Side-chain swaps in a minibinder against an FDX-ACB domain

A binder that lies across exposed β-strands must cover greasy side chains while compensating any polar groups it strips of water. Here that problem is posed by the FDX-ACB domain of the phenylalanine–tRNA ligase beta subunit from Sulfurimonas denitrificans.

Target: SKYQASFRDLSIVMPQEMAYEKIKNVIDASSTKELVRFYVVDKYSDKSLGENMSLSIRFVLQSFDKTLEEEEITNAMNTILEALKNQLGVGIR

Starting 63-residue minibinder: SVEEIIKIVGFILGQRAYDDALETARHHVEEAEDPEVKRILQRFLAGLKAYVVVAKAIDAANQ

Co-folded model of the target and the binder:
Amino acid sequence: SKYQASFRDLSIVMPQEMAYEKIKNVIDASSTKELVRFYVVDKYSDKSLGENMSLSIRFVLQSFDKTLEEEEITNAMNTILEALKNQLGVGIR
Amino acid sequence: SVEEIIKIVGFILGQRAYDDALETARHHVEEAEDPEVKRILQRFLAGLKAYVVVAKAIDAANQ
Repeated sequence: SKYQASFRDLSIVMPQEMAYEKIKNVIDASSTKELVRFYVVDKYSDKSLGENMSLSIRFVLQSFDKTLEEEEITNAMNTILEALKNQLGVGIR
Repeated sequence: SVEEIIKIVGFILGQRAYDDALETARHHVEEAEDPEVKRILQRFLAGLKAYVVVAKAIDAANQ
């Protein structure tokens, strides 16, 4: 696409034993058209998280026919966030 | 940093999500702007591809 991409990160608090594939499958199934790719950018755990870990994922949003407006980006990210919360029960930061 | 990316890929490999690990590495290669970093990550990706072939074969043999 010739239009500028936007980047947004989400930090997901999840059980250490939860398979990453569950996270990926929920994001893929959301069918968010503005999302062109996503990938893990950080992983964190310490005793304040107990049996959980924090996984930071960067989302790349773009359109073929325009630069996305902030509202469109927010809506796309909310769709993904709600899918993760509703289907997996993970914490979002 | 290259070290952080290698750690992240290692985490995904520990989950035995081999294709996801390859995709994550590929995206970091694409996103790298520093030519030296990009070249290092390209070499890492090539090695990762070879490792994944062997790892999948080992996993299949253990089932």

All structures and binding outcomes are computed rather than measured. Each mutant is made from the baseline, the best binder so far, and compared with it.

Mutant 1. The swap p.Ile12Leu falls in helix 1, where the old contacts are unknown because the starting binder cannot be placed reliably. It may render the binder more potent, and the mutant becomes the baseline. Leu12 rests on target Val40, suggesting that moving the side-chain branch outward improves the fit.

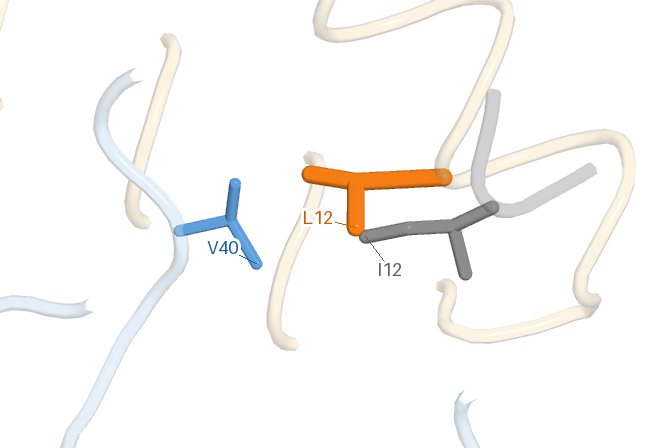
The p.Ile12Leu swap beside target Val40, with the old side chain gray, the new one orange and target residues blue. These views use one predicted model apiece and draw its polar contacts as dashes; the text counts only contacts that most of the models share.

Mutant 2. In p.Phe11Ile + p.Ala17Val, helix 1 gives up a ring touching target Lys43, Met53 and Leu55, while a loop alanine against target Tyr20 grows. Predicted affinity goes down. No dependable complex emerges, and neither swap can be singled out.

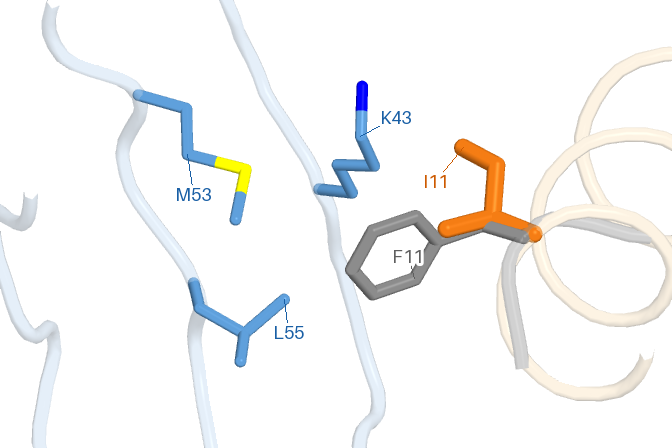
The p.Phe11Ile swap, laid onto the earlier pose, with target Lys43, Met53 and Leu55.

Mutant 3. The swap p.His27Gln replaces a helix 2 ring lying against target Tyr39. Its predicted effect is to strengthen binding, and it is kept. Gln27 retains that contact and hydrogen-bonds to target Arg37, which may outweigh a lost hydrogen bond between binder Asp20 and target Tyr20.

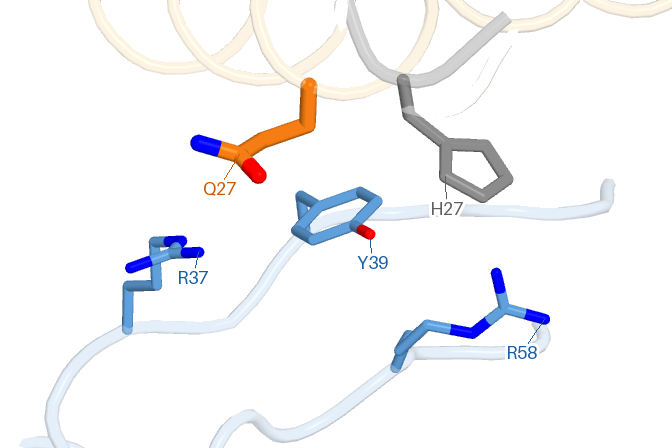
The p.His27Gln swap with target Arg37, Tyr39 and Arg58.

Mutant 4. The pair p.Phe11Met + p.Asp20Leu removes the ring among target Tyr20, Lys43, Met53 and Leu55, along with a helix 2 salt bridge to target Lys24. Modelled binding is lower. The binder's placement becomes uncertain, and either loss could be responsible.

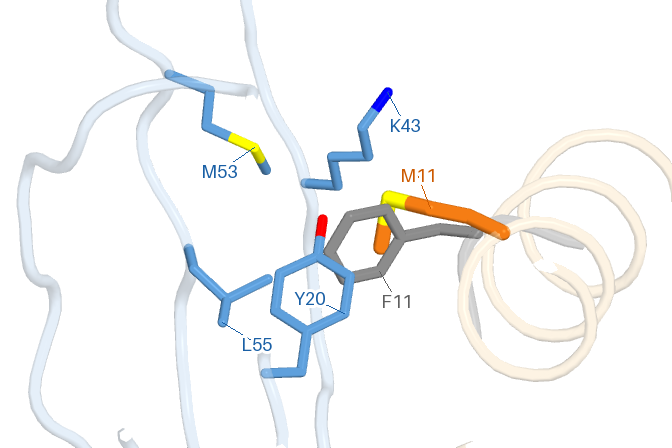
The p.Phe11Met swap with target Tyr20, Lys43, Met53 and Leu55.

Mutant 5. The swap p.Gln27Tyr puts a large ring where glutamine meets target Arg37 and Tyr39. It may leave the binder less potent than the baseline. Only the Tyr39 contact survives, so losing the hydrogen bond to Arg37 is a plausible cause.

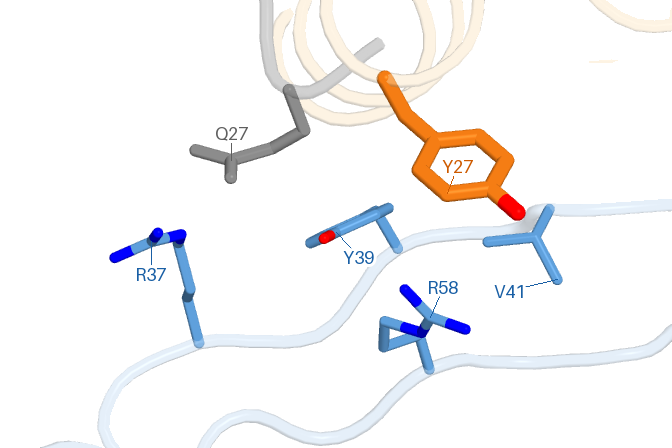
The p.Gln27Tyr swap with target Arg37, Tyr39, Val41 and Arg58.

Mutant 6. The swap p.Glu31Asp shortens a helix 2 acid that hydrogen-bonds to target Tyr39 and pairs with target Arg58. Computed affinity holds about steady, and the baseline stands. The hydrogen bond remains, while the salt bridge and binder Leu12's contact with target Val40 disappear. The bridge appears to contribute little.

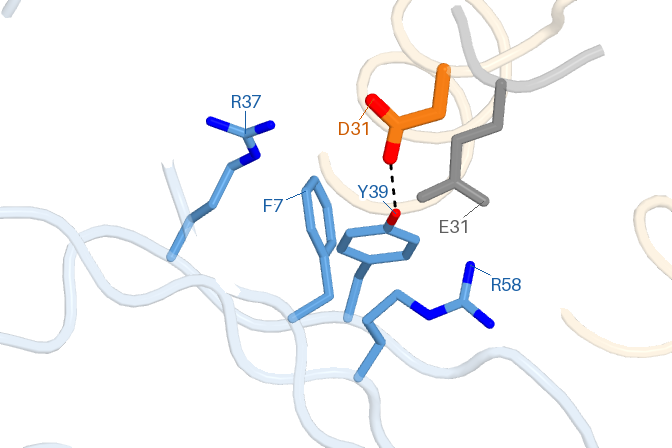
The p.Glu31Asp swap with target Phe7, Arg37, Tyr39 and Arg58.

Mutant 7. Made alone, p.Phe11Ile removes the ring touching target Tyr20, Lys43, Met53 and Leu55. Its predicted effect is to weaken binding greatly. No reliable arrangement is found, probably because a smaller, β-branched side chain cannot span these four residues.

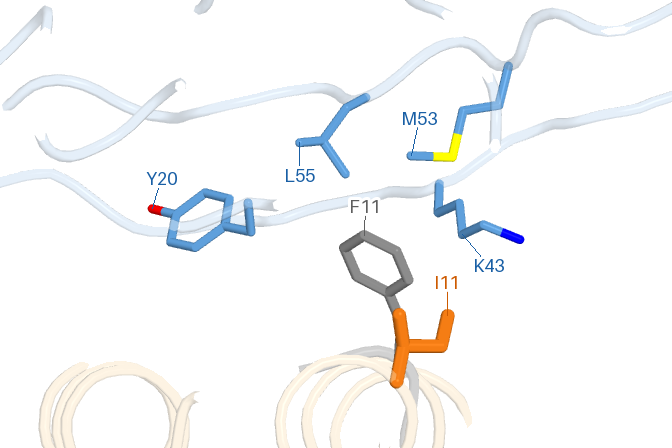
The p.Phe11Ile swap with target Tyr20, Lys43, Met53 and Leu55.

Mutant 8. The pair p.Gln15Met + p.Ala17Ile alters helix 1 and the adjoining loop. Binder Gln15 touches target Ala19 and Tyr20, hydrogen-bonding to the latter's backbone, while binder Ala17 grazes that tyrosine. Expected binding is far lower, with no well-defined complex. The missing amide or crowding at the loop could explain this.

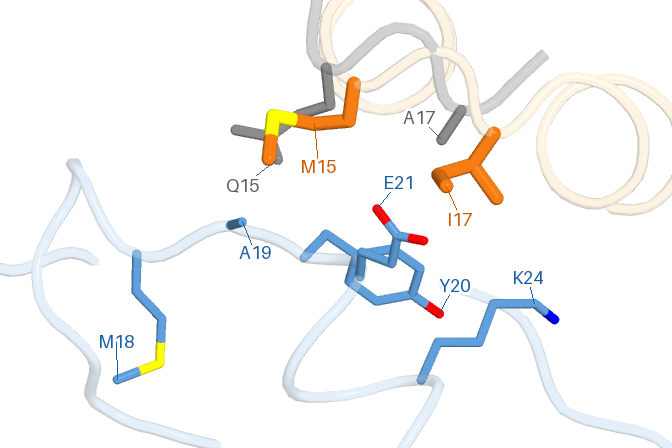
The p.Gln15Met + p.Ala17Ile swaps with target Met18, Ala19, Tyr20, Glu21 and Lys24.

Mutant 9. The pair p.Gln15Leu + p.Glu31Gly replaces the same amide and the acid that reaches target Tyr39 and Arg58. It may render the binder far less potent. The complex is again uncertain. Both mutants lacking Gln15 suggest that its hydrogen bond matters, but neither isolates it, and glycine may also loosen helix 2.

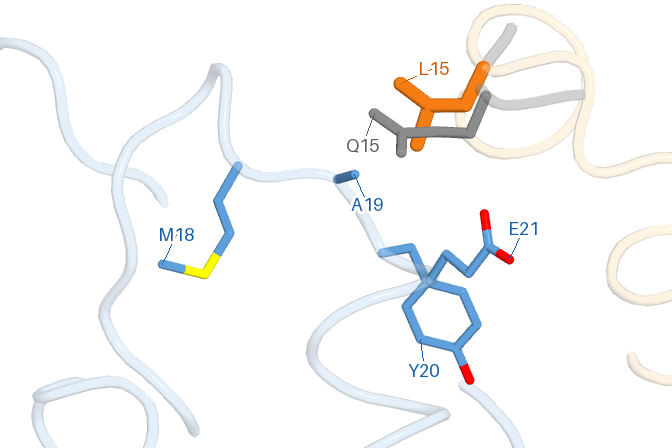
The p.Gln15Leu swap with target Met18, Ala19, Tyr20 and Glu21.

Mutant 10. The swap p.Thr24Ile enlarges a helix 2 residue that only brushes target Tyr39 and Val40. Predicted affinity falls. Ile24 presses on target Tyr39 and Val41. Binder Asp20 regains its bond to target Tyr20 but loses packing against target Lys24, and binder Glu31 loses both polar links. The extra bulk may displace the helix.

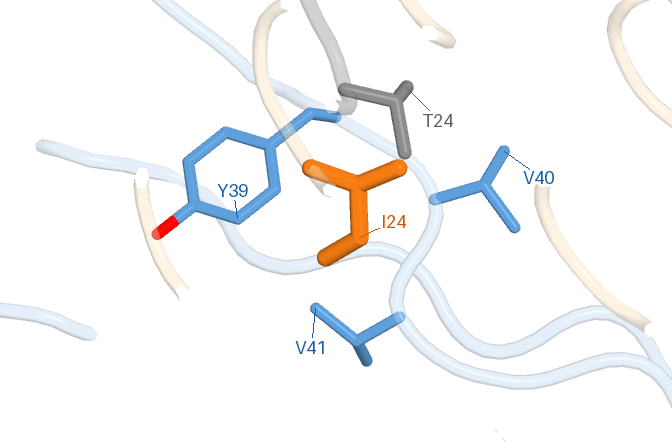
The p.Thr24Ile swap with target Tyr39, Val40 and Val41.

Mutant 11. The pair p.Phe11Ile + p.Gln27Ser trims the ring beside target Met53 and Leu55 and the amide bonded to target Arg37. The computed effect is to weaken binding greatly. The binder has no settled position, and p.Phe11Ile could account for this, as mutant 7 shows.

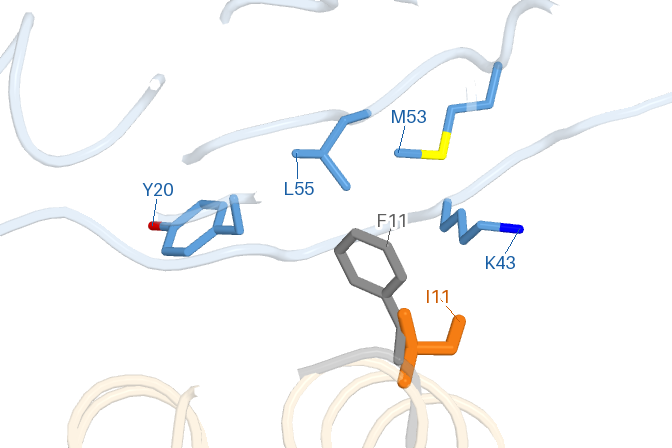
The p.Phe11Ile swap amid target Tyr20, Lys43, Met53 and Leu55.

Mutant 12. The swap p.Glu31Arg reverses the charge facing target Tyr39 and Arg58. Modelled binding is roughly steady, and the swap is not kept. Two positive charges now lie close together, while binder Asp20 regains its bond to target Tyr20. That bond may compensate, or water may screen the repulsion.

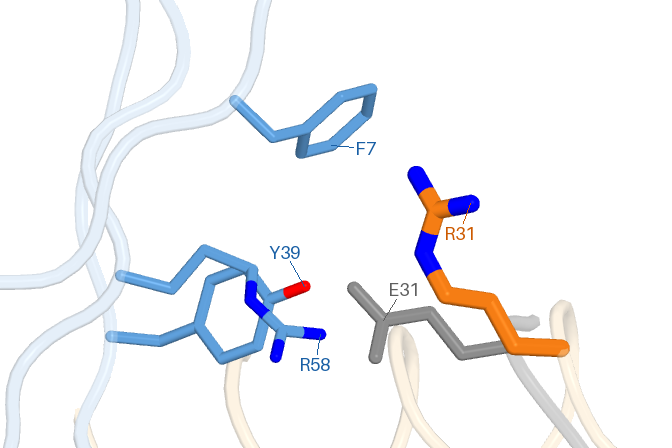
The p.Glu31Arg swap with target Phe7, Tyr39 and Arg58.

Mutant 13. The swap p.Ile8Thr introduces a hydroxyl where helix 1 lies on target Val40, Val41 and Asp42. It may render the binder far more potent, and it is carried forward. Thr8 touches target Asp42 and hydrogen-bonds to the backbone of target Lys43. Binder Thr24 now bonds to the target Val40 backbone, binder Asp20 bonds to target Tyr20, and binder Glu23 meets target Tyr39. A small polar residue probably satisfies the strand's backbone and lets both helices seat better.

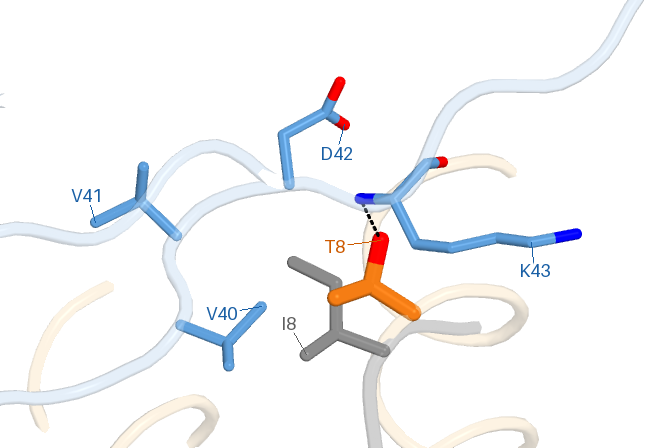
The p.Ile8Thr swap with target Val40, Val41, Asp42 and Lys43.

Mutant 14. The pair p.Glu23Arg + p.Glu31Leu replaces helix 2 acids paired with target Arg37 and Arg58, respectively. Predicted affinity drops sharply. Arg23 touches target Tyr39 but approaches positively charged target Lys24, and Leu31 makes scant contact. Binder Thr8 gains contact with target Val40, while binder His28 loses its bond to the target Val41 backbone. Since position 31 tolerates other swaps, Arg23 is the likelier cause, though it is not tested alone.

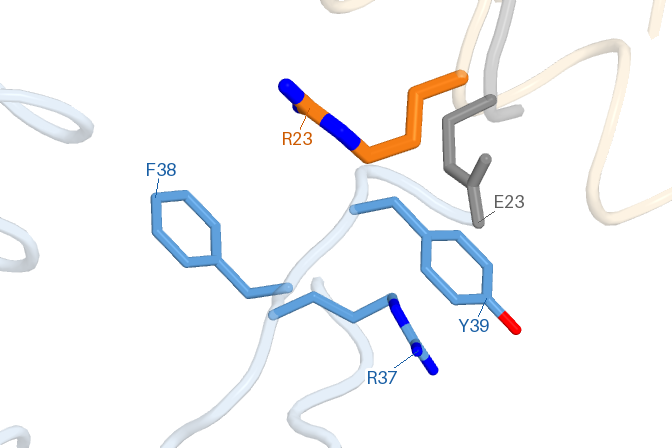
The p.Glu23Arg swap with target Arg37, Phe38 and Tyr39.

Mutant 15. The pair p.Glu4Arg + p.Phe11Trp changes a helix 1 acid with no lasting target contact and the ring among target Tyr20, Lys43, Met53 and Leu55. The expected effect is to strengthen binding, and both swaps stay. Arg4 lies against target Asp42 and Tyr44, forming a salt bridge with the acid, while Trp11 keeps all four neighbours. The charge pair, the broader ring or both may help.

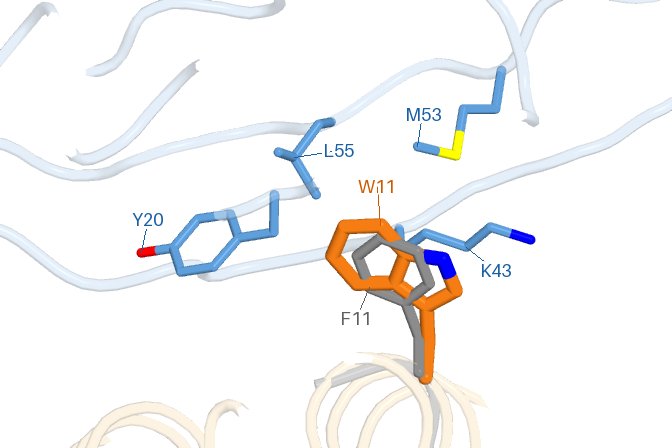
The p.Phe11Trp swap with target Tyr20, Lys43, Met53 and Leu55.

Mutant 16. The pair p.Glu23Val + p.Gln27His changes two residues on target Tyr39. In this baseline Glu23 pairs with target Arg37, which Gln27 no longer reaches. Predicted binding is higher, and the mutant becomes the baseline. Both new residues touch Tyr39, and His27 also meets target Val41, although binder Glu31 loses its polar links. Better packing may outweigh the lost salt bridges, but neither swap earns sole credit, particularly as glutamine is favored in mutant 3.

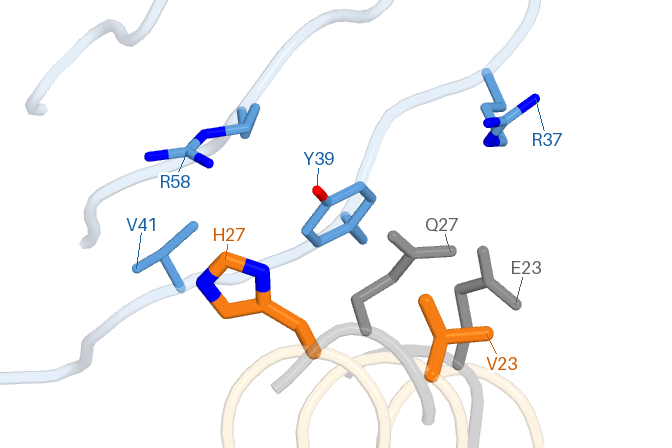
The p.Glu23Val + p.Gln27His swaps with target Arg37, Tyr39, Val41 and Arg58.

Mutant 17. The swap p.Asp20Ile removes the acid that hydrogen-bonds to target Tyr20 and pairs with target Lys24. It may make the binder less potent. Ile20 touches target Tyr20 and Val40, and binder His28 loses its packing on target Val41. Greasy contact apparently cannot replace the two polar links.

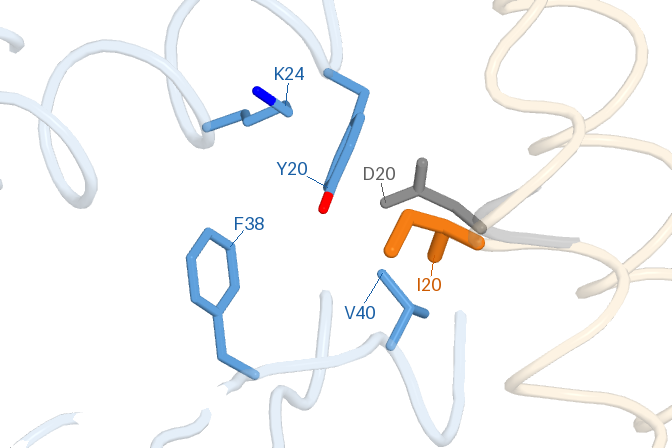
The p.Asp20Ile swap with target Tyr20, Lys24, Phe38 and Val40.

The best design is mutant 16, predicted to bind far better than the start through a well-defined interface. It carries p.Glu4Arg + p.Ile8Thr + p.Phe11Trp + p.Ile12Leu + p.Glu23Val, with position 27 back at histidine.

Final sequence: SVERIIKTVGWLLGQRAYDDALVTARHHVEEAEDPEVKRILQRFLAGLKAYVVVAKAIDAANQ

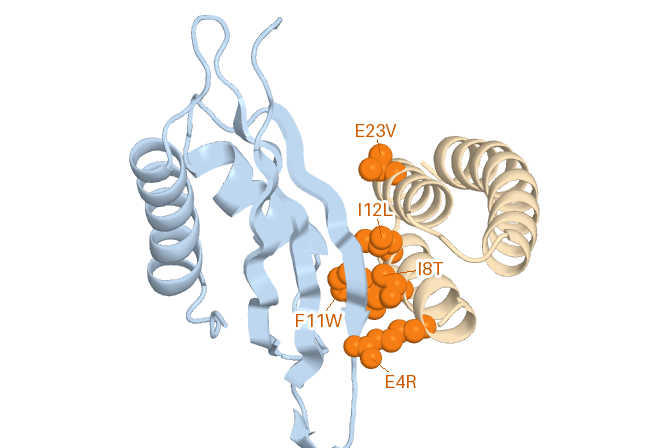
The final complex, with the target pale blue, the binder pale orange and side chains that differ from the start as orange spheres.

The predictions favor a binder with a large aromatic at position 11, set among target Tyr20, Lys43, Met53 and Leu55, and leucine at 12 against target Val40. Around these they favor polar side chains that bond to the target's backbone: binder Thr8, Gln15, Thr24 and His28 reach target Lys43, Tyr20, Val40 and Val41, respectively. An acid at 20 suits target Lys24. The best model also pairs binder Arg4 with target Asp42 and covers target Tyr39 with binder Val23 and His27, while position 31 tolerates either charge. The predictions argue against isoleucine at 8, 11, 12, 20 or 24 and tyrosine at 27. On the weaker evidence of paired swaps, they also discourage removing the amide at 15, adding bulk at 17 or placing a positive charge at 23.